# Antibody variants against PhnG

The target was alpha-D-ribose 1-methylphosphonate 5-triphosphate synthase subunit PhnG.

Target sequence: MENEQAATAERSAWLGVMSRAHKGELEALANGIVSDVKFERLRAPHVGLVMVRGRAGGTGTVFNLGEMTIARASIRLSDGTVGHGYVQGRDKRKAEMVAIVDALLQQPDRREGILSMVIEPLRLKAEMRRLAVRQKAAATKVEFFTVARGEEFA

Starting antibody Fv, numbered sequentially along each chain: VH: QVQLVQSGAEVKKPGASVKVSCKASGYDFETYTINWVRQAPRQGLEWMGMILPFVGYTRYAQKFKDRVTMTRDTSTSTVYMELSSLRSEDTAVYYCARGGKGLDYGGLEYWGQGTLVTVSS VL: DIVMTQTPLSLSVTPGQPASISCRSSESLLLSNGKNRLYWYLHKPGQPPQLLIYLGSNRASGVPDRFSGSGSGTDFTLKISRVEAEDVGVYYCMQGRRGRLTFGGGTKVEIK

Predicted structure:
Amino acid sequence: MENEQAATAERSAWLGVMSRAHKGELEALANGIVSDVKFERLRAPHVGLVMVRGRAGGTGTVFNLGEMTIARASIRLSDGTVGHGYVQGRDKRKAEMVAIVDALLQQPDRREGILSMVIEPLRLKAEMRRLAVRQKAAATKVEFFTVARGEEFA
Amino acid sequence: QVQLVQSGAEVKKPGASVKVSCKASGYDFETYTINWVRQAPRQGLEWMGMILPFVGYTRYAQKFKDRVTMTRDTSTSTVYMELSSLRSEDTAVYYCARGGKGLDYGGLEYWGQGTLVTVSS
Amino acid sequence: DIVMTQTPLSLSVTPGQPASISCRSSESLLLSNGKNRLYWYLHKPGQPPQLLIYLGSNRASGVPDRFSGSGSGTDFTLKISRVEAEDVGVYYCMQGRRGRLTFGGGTKVEIK
């Protein structure tokens, strides 16, 4: 039970990282492993709309907040492992790349390598972008010390 | 044409630090790892660690993790390896080498010319 | 860490004769995609190491076909079908399995 909940949380985490990654960055890190993979498409990559809903006061009537475009893909590796990709927007190729990497991450002998060399770098890059936005909002007081230290992750 | 050019030879005293540079050209600098490998006199090749310049992600061999720091400067396509608390047994030729792209380590096909670091009392 | 054991430590070979170098790893280097994360290098005096064989059996660009790699899992062999004077140097196997590289101890090849 704990292993299944931890595995589900871990998978949700790496799907989130890849979904939020810039396509060019994901491609740069993952292309070498994706291009060598034999897979079949369970469903052709496609674009759909998803309704975003809210709830008034947390307990009230559910209502539509808006619409979101999602590209999605599903693939199966030759060993039967199924991967899924869901990305905001219309980028079918990104969705398929996410699906392939998701499937590879479920293979125990590939998982740690992909986590360390694709997922963690993408997560760190996203974190650096968030920090840059916060520094810009507080810009004039902090920039002297920030410049004095090297950019370890930039 | 892939090229890795290292900084020149250095002579250091025990307890000092050394910082060796490796300037890369002819390929997409950010997406391939740069590995550091050394060879002490009459000894074999020894991997020290690697950096993925994309975000500066590093992985160090356990032997060196407390003394080595690898950094990069993407504006000059240059990687740095700094080894601190030097001892005489750190006397070696230090090489940078380009690893594989992403997860396929691809082997170390391109090497710098090597940098002799001599640690003497 | 994965330990790489090379044998022999040295070879003295008459020109034109074959040579064979063994490399054994403490863990399997075979991945589920059928590739072995095993590499062979030649280190000649005064030069950086040169990649000879990648992924167990593939010759790197410019490497003569007298060099061949074989084996899988934990046992690997580099063969030189006819040793030439230019093949003198120290040969190393290397594993690249889990993002931490380790080299074998080396095999010195000399001309007799």
């Amino acid at each position: 039970m704990e292993n299944e909940q931890a595995a589900t949380a871990e998978r949700s985490a790496w799907l989130g990282v890849m979904s939020r990654a810039h396509k060019g960055e994901l491609e740069a890190l993952a292309n070498g492993i994706v291009s060598d993979v034999k897979f079949e498409r369970l469903r052709a990559p496609h674009v759909g709309l998803v309704m975003v809903r809210g709830r008034a006061g947390g307990t009230g009537t559910v209502f539509n907040l808006g619409e979101m475009t999602i590209a999605r893909a599903s693939i199966r590796l030759s060993d039967g492992t199924v991967g899924h990709g869901y990305v905001q927007g219309r980028d079918k190729r990104k969705a398929e790349m996410v699906a392939i990497v998701d499937a590879l991450l479920q293979q125990p002998d590939r998982r740690e390598g992909i986590l360390s060399m694709v997922i963690e770098p993408l997560r760190l890059k996203a974190e650096m972008r968030r920090l840059a936005v916060r520094q810009k909002a507080a810009a004039t007081k902090v920039e002297f010390f920030t410049v004095a230290r090297g950019e370890e992750f930039a | 044409q892939v090229q890795l050019v290292q900084s020149g030879a250095e002579v250091k005293k025990p307890g000092a630090s050394v910082k060796v540079s490796c300037k890369a050209s002819g390929y997409d600098f950010e997406t391939y790892t740069i590995n550091w490998v050394r060879q002490a006199p009459r000894q074999g090749l020894e991997w020290m660690g690697m950096i993925l310049p994309f975000v500066g992600y590093t992985r160090y061999a356990q032997k060196f993790k407390d003394r080595v720091t690898m950094t990069r400067d993407t504006s000059t396509s240059t990687v740095y390896m700094e080894l601190s608390s030097l001892r005489s047994e750190d006397t070696a030729v230090y090489y940078c080498a380009r690893g594989g792209k992403g997860l396929d380590y691809g082997g170390l096909e391109y090497w710098g010319q090597g940098t002799l670091v001599t640690v003497s009392s | 860490d994965i330990v790489m054991t090379q044998t022999p430590l040295s070879l003295s070979v008459t020109p034109g004769q074959p040579a064979s170098i063994s490399c054994r790893s403490s863990e399997s280097l075979l991945l589920s995609n059928g590739k072995n994360r095993l590499y062979w290098y030649l280190h000649k005096p005064g030069q950086p190491p040169q990649l000879l064989i990648y992924l167990g059996s593939n010759r790197a660009s410019g490497v003569p076909d007298r060099f061949s790699g074989s084996g899988s899992g934990t046992d690997f062999t580099l063969k030189i079908s006819r040793v030439e004077a230019e093949d003198v140097g120290v040969y190393y196997c290397m594993q690249g399995r889990r993002g931490r590289l380790t080299f074998g101890g080396g095999t010195k090849v000399e001309i007799k």

All structures and binding outcomes here were computed, and none was checked by experiment.

## Trial 1: Heavy-chain F to E at position 54

Mutating heavy-chain F to E at position 54 had a negative predicted effect. In CDR-H2, F54 had rested against target E25, L29, P121, L122 and K125, whereas the variant could not be placed reliably. A charged carboxylate was probably a poor substitute for a broad ring on this largely nonpolar patch. The starting design remained the running best.

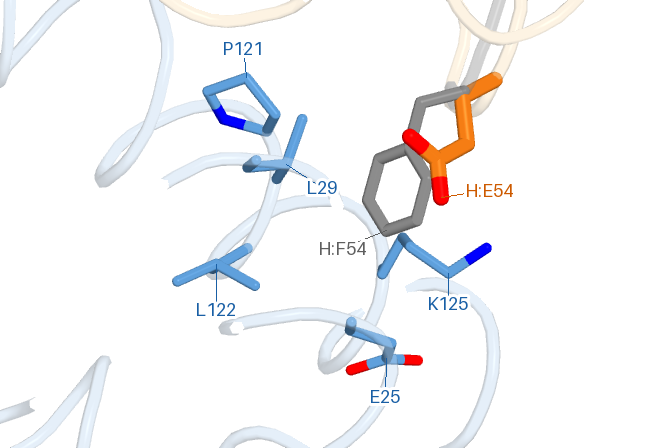
Heavy-chain F to E at position 54, with the old side chain in gray, the new one in orange, and target E25, L29, P121, L122 and K125 in blue. In every panel, a dashed line is a polar contact in that particular model; the text goes by what most predictions agree on, which may be fewer bonds.

## Trial 2: Heavy-chain Y to W at position 57

With heavy-chain Y to W at position 57, the antibody was predicted to bind more weakly. Y57, also in CDR-H2, had lain against target S116 and M117. The variant's binding geometry was uncertain, perhaps because the larger indole fitted poorly beside the helix, and the tyrosine was kept.

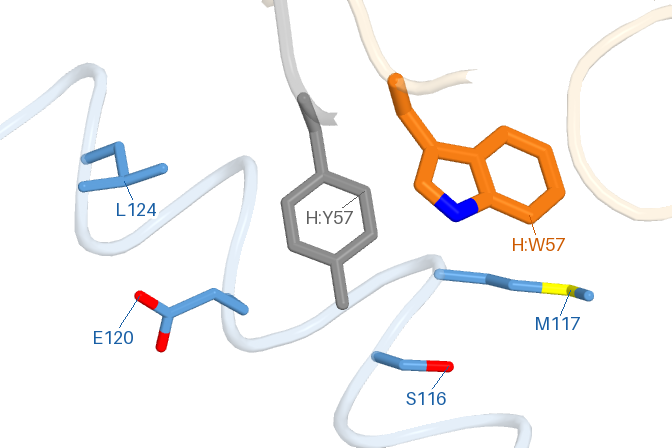
Heavy-chain Y to W at position 57, with target S116, M117, E120 and L124.

## Trial 3: Light-chain S to R at position 32

The predicted effect of light-chain S to R at position 32 was negative. In CDR-L1, S32 had hydrogen-bonded to target D109 through both backbone and side-chain interactions. Arginine can pair with aspartate, yet no dependable complex emerged, suggesting that a short polar group suited the site better than a long charged one. The mutation was dropped.

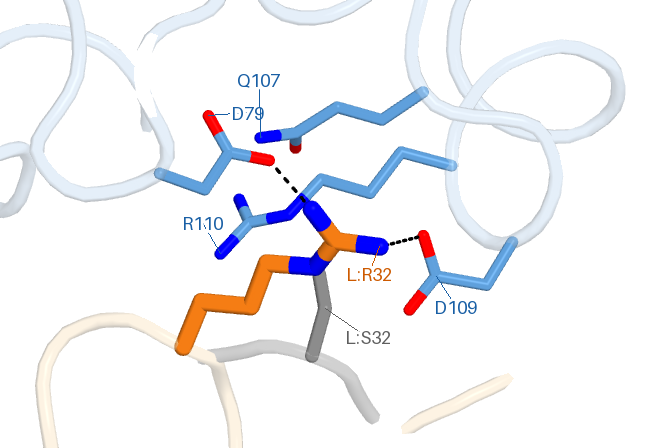
Light-chain S to R at position 32, with target D79, Q107, D109 and R110.

## Trial 4: Light-chain L to A at position 101

Light-chain L to A at position 101 weakened predicted binding and was not kept. This CDR-L3 leucine had no consistent contact with the target, but without it the antibody's placement became uncertain. Direct contacts did not explain the loss; the leucine may have supported the surrounding loops.

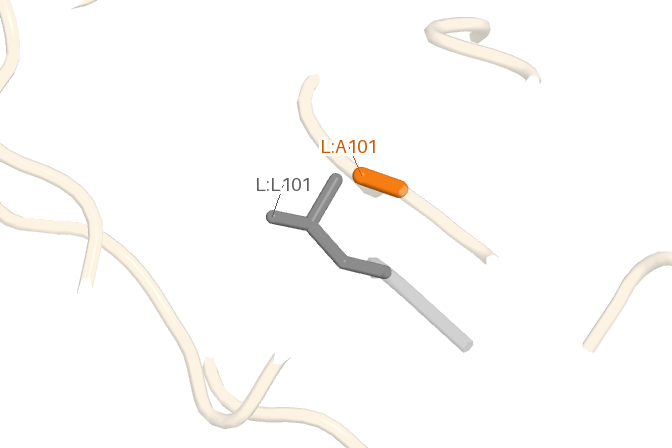
Light-chain L to A at position 101, with no target residue near enough to draw.

## Trial 5: Heavy-chain L to D at position 52

The variant with heavy-chain L to D at position 52 was predicted to bind more weakly. L52 in CDR-H2 had made hydrophobic contact with target M117 and P121, while aspartate gave no reliable binding mode. The cost of burying a charge against those residues was a likely cause. Leucine stayed.

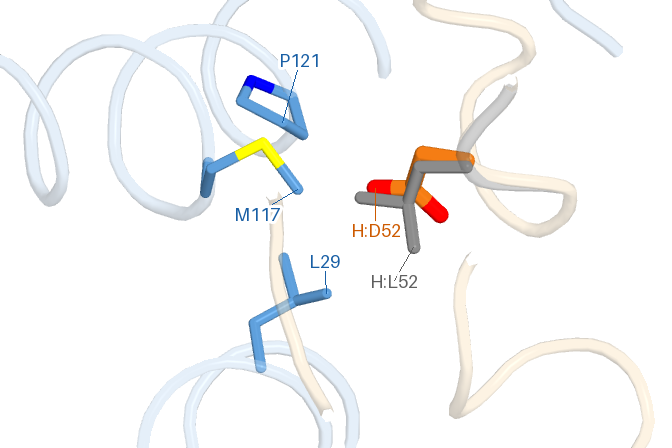
Heavy-chain L to D at position 52, overlaid on the earlier design's pose, with target L29, M117 and P121.

## Trial 6: Heavy-chain F to A at position 54

For heavy-chain F to A at position 54, the predicted effect was negative. The mutation removed the ring that had spanned target E25, L29, P121, L122 and K125, and left the complex poorly defined. Since alanine added no charge, lost packing was the simplest reading. The running best was unchanged.

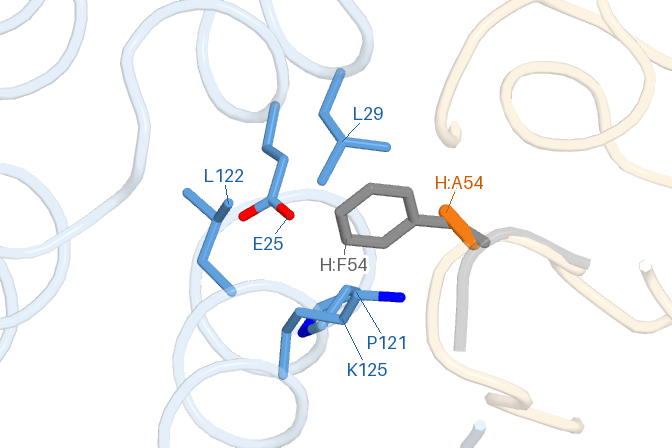
Heavy-chain F to A at position 54, overlaid on the earlier design's pose, with target E25, L29, P121, L122 and K125.

## Trial 7: Heavy-chain F to Q at position 54

Weaker binding was predicted for heavy-chain F to Q at position 54, and it was set aside. No trustworthy arrangement replaced the ring's contacts around target L29, P121 and L122. Glutamine offered more reach than alanine, but its polar amide apparently could not stand in for an aromatic face.

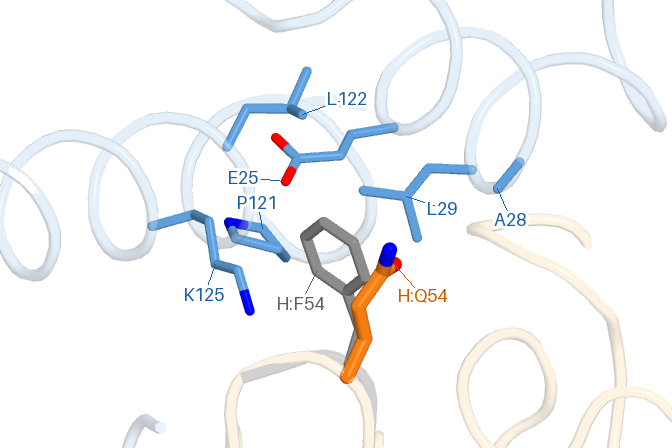
Heavy-chain F to Q at position 54, overlaid on the earlier design's pose, with target E25, A28, L29, P121, L122 and K125.

## Trial 8: Light-chain G to P at position 99

With light-chain G to P at position 99, the antibody was predicted to bind more tightly and became the running best. The CDR-L3 glycine had made no lasting target contact, and proline only grazed target E112 and S116. Elsewhere, heavy-chain Y57 gained contact with target E120, heavy-chain Y105 with target M117, and light-chain R97 with target D109. Proline restricts the backbone, so it may have helped by settling the loop and its neighbours.

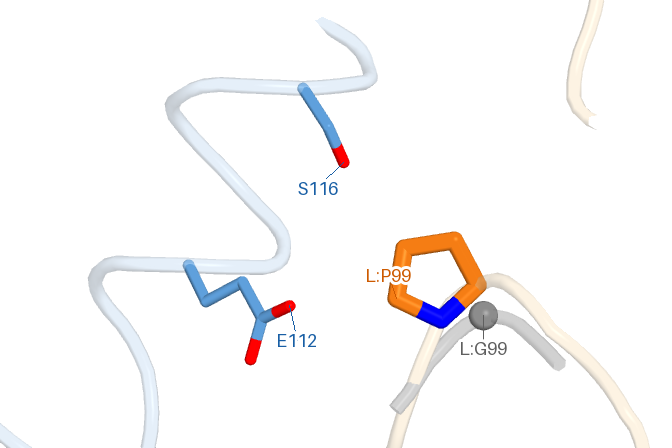
Light-chain G to P at position 99, with target E112 and S116.

## Trial 9: Heavy-chain R to Q at position 59

Heavy-chain R to Q at position 59 left predicted binding about the same. In the running best, this CDR-H2 arginine only brushed target S116, and glutamine did likewise. The charge seemed to contribute little in that design, and the mutation was not carried forward.

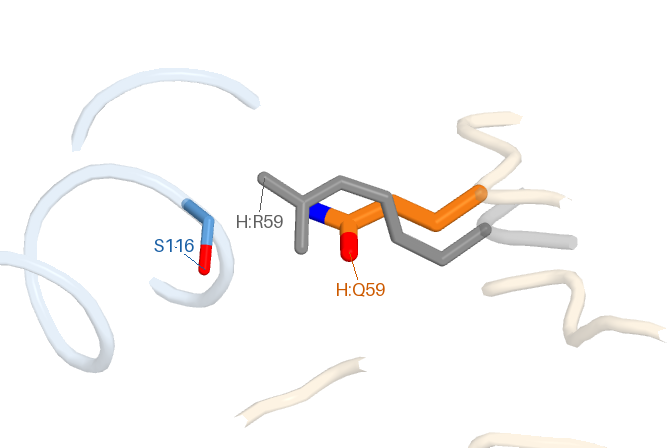
Heavy-chain R to Q at position 59, with target S116.

## Trial 10: Heavy-chain F to L at position 54

The predicted effect of heavy-chain F to L at position 54 was strongly negative. F54 had still covered target E25, L29, P121, L122 and K125, but the leucine variant had no well-defined position on the target. Hydrophobicity alone appeared insufficient, pointing to the ring's size and flat shape. Phenylalanine was retained.

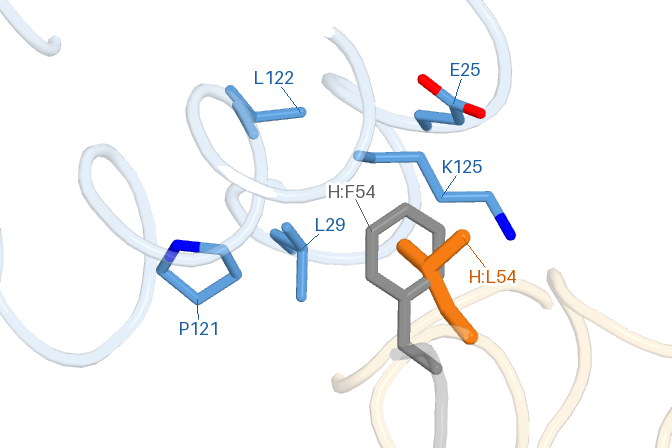
Heavy-chain F to L at position 54, with target E25, L29, P121, L122 and K125.

## Trial 11: Heavy-chain G to H at position 107

The variant with heavy-chain G to H at position 107 was predicted to bind far more tightly and became the running best. Neither residue at this CDR-H3 position touched the target consistently. Heavy-chain K101 gained contact with target G32, and light-chain R37 no longer sat near the like-charged target R110, although light-chain K35 lost its salt bridge to target D36. Histidine may have shifted the loops and eased repulsion, but these indirect changes only partly explained so large a gain.

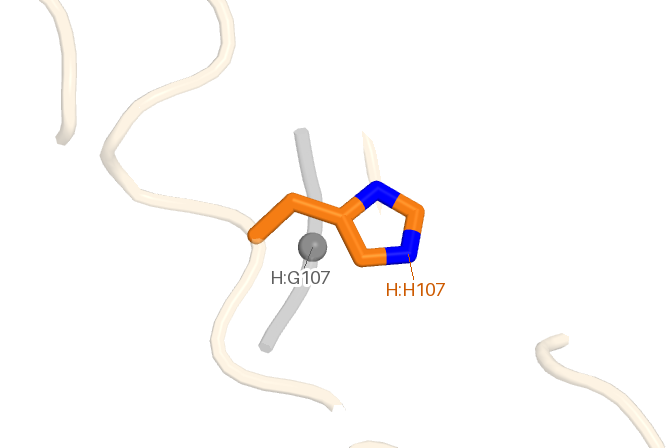
Heavy-chain G to H at position 107, with no target residue near enough to draw.

## Trial 12: Heavy-chain V to A at position 55

Heavy-chain V to A at position 55 had a positive predicted effect and joined the running best. In CDR-H2, valine had touched target P121, L124, K125 and M128. Alanine kept only L124 and K125, while light-chain P99 settled against target S116. The smaller side chain may have let the antibody seat better overall despite covering less surface locally.

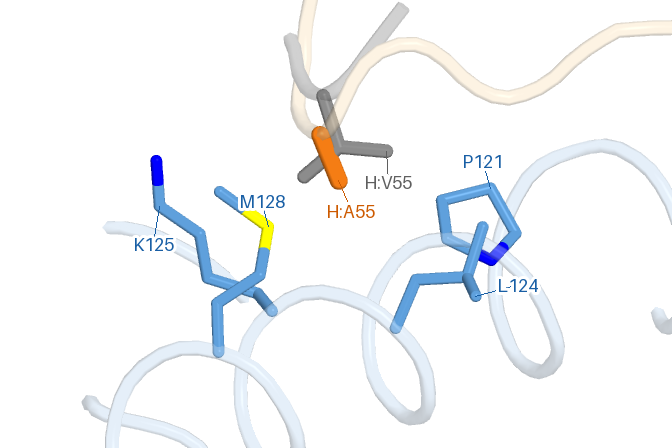
Heavy-chain V to A at position 55, with target P121, L124, K125 and M128.

## Trial 13: Light-chain R to K at position 97

The predicted effect of light-chain R to K at position 97 was roughly neutral, so arginine stayed. R97 in CDR-L3 had leaned on target D109, whereas lysine kept the charge without a persistent contact. That contact therefore seemed dispensable.

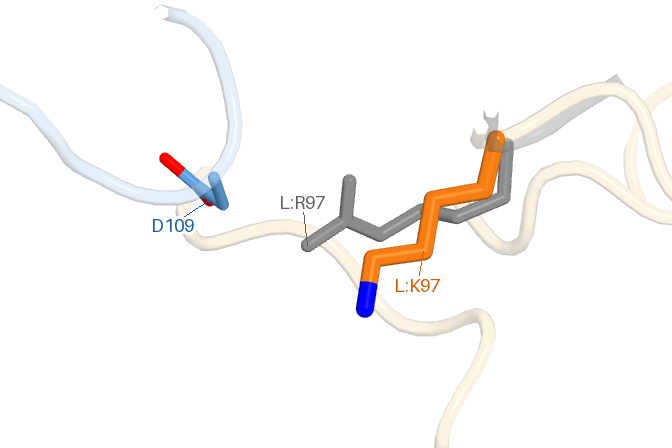
Light-chain R to K at position 97, with target D109.

## Trial 14: Heavy-chain F to D at position 54

After heavy-chain F to D at position 54, the antibody was predicted to bind more weakly. Aspartate still touched target L29 and formed a salt bridge with target K125, and heavy-chain A55 gained contact with target P121. These apparently did not repay the loss of the ring's packing against target E25, P121 and L122. The mutation was discarded.

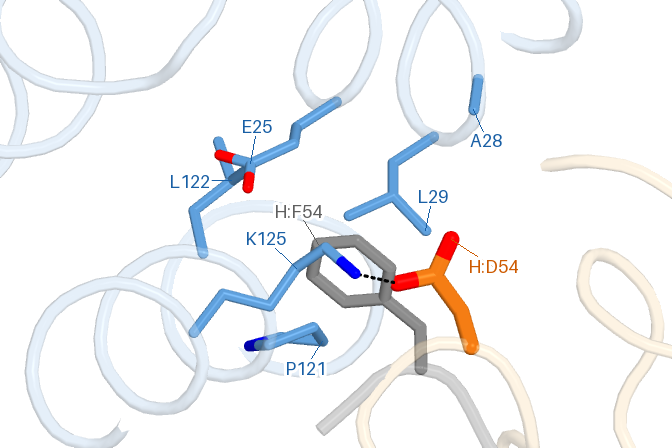
Heavy-chain F to D at position 54, with target E25, A28, L29, P121, L122 and K125.

## Trial 15: Heavy-chain T to V at position 33

Predicted binding was essentially unchanged by heavy-chain T to V at position 33. Both of these similarly shaped side chains met target M117 from CDR-H1, suggesting that the hydroxyl mattered little. The running best kept threonine.

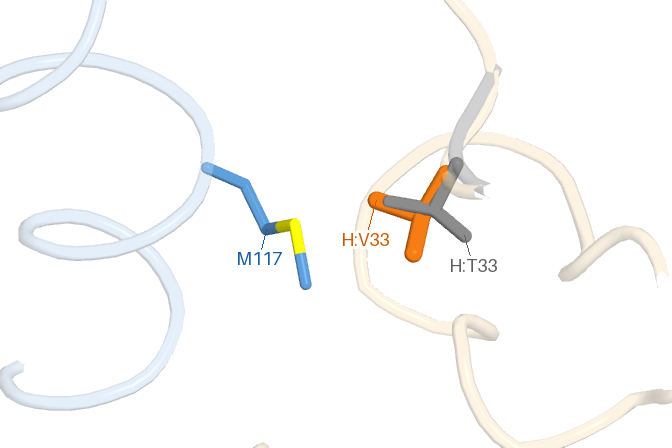
Heavy-chain T to V at position 33, with target M117.

## The resulting design

The best design overall combined light-chain G to P at position 99, heavy-chain G to H at position 107 and heavy-chain V to A at position 55. Its interface was modelled with confidence, and it was predicted to bind far more tightly than the start.

Final sequence: VH: QVQLVQSGAEVKKPGASVKVSCKASGYDFETYTINWVRQAPRQGLEWMGMILPFAGYTRYAQKFKDRVTMTRDTSTSTVYMELSSLRSEDTAVYYCARGGKGLDYGHLEYWGQGTLVTVSS VL: DIVMTQTPLSLSVTPGQPASISCRSSESLLLSNGKNRLYWYLHKPGQPPQLLIYLGSNRASGVPDRFSGSGSGTDFTLKISRVEAEDVGVYYCMQGRRPRLTFGGGTKVEIK

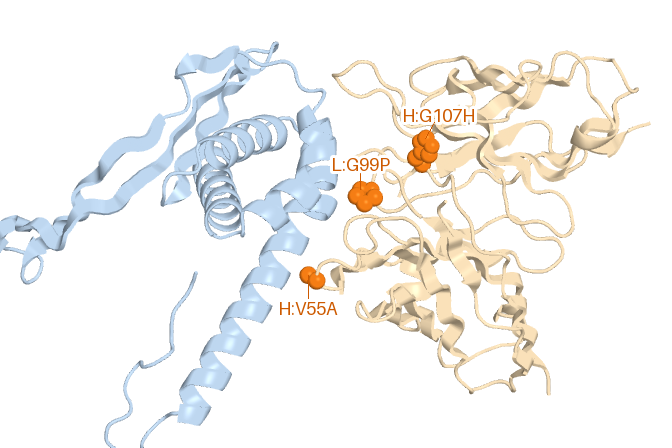
The whole final complex, with the target in pale blue, the antibody in pale orange and the side chains that differ from the start as orange spheres.

## What the predictions favored

The predictions favored nonpolar packing against the target's helices, anchored by heavy-chain F54 on target L29, P121 and L122. Beside it, heavy-chain position 52 preferred leucine to aspartate, position 55 alanine to valine, and position 57 tyrosine to tryptophan. Heavy-chain L103 and Y105 extended the packing over target I33, G113, I114 and M117, though neither was varied.

At the polar end, light-chain S32 hydrogen-bonded to target D109. Light-chain R98 and heavy-chain R59 formed salt bridges with target E112 in the final model, but no trial isolated those bridges. Proline at light-chain position 99 and histidine at heavy-chain position 107 were favored over glycine, possibly for loop shape. Heavy-chain positions 33 and 59 and light-chain position 97 tolerated the mild changes tried.

The predictions argued against small, polar, acidic or even leucine replacements for heavy-chain F54, an acid at heavy-chain position 52, extra bulk at heavy-chain position 57 or light-chain position 32, and trimming light-chain L101 merely because it lacked a target contact.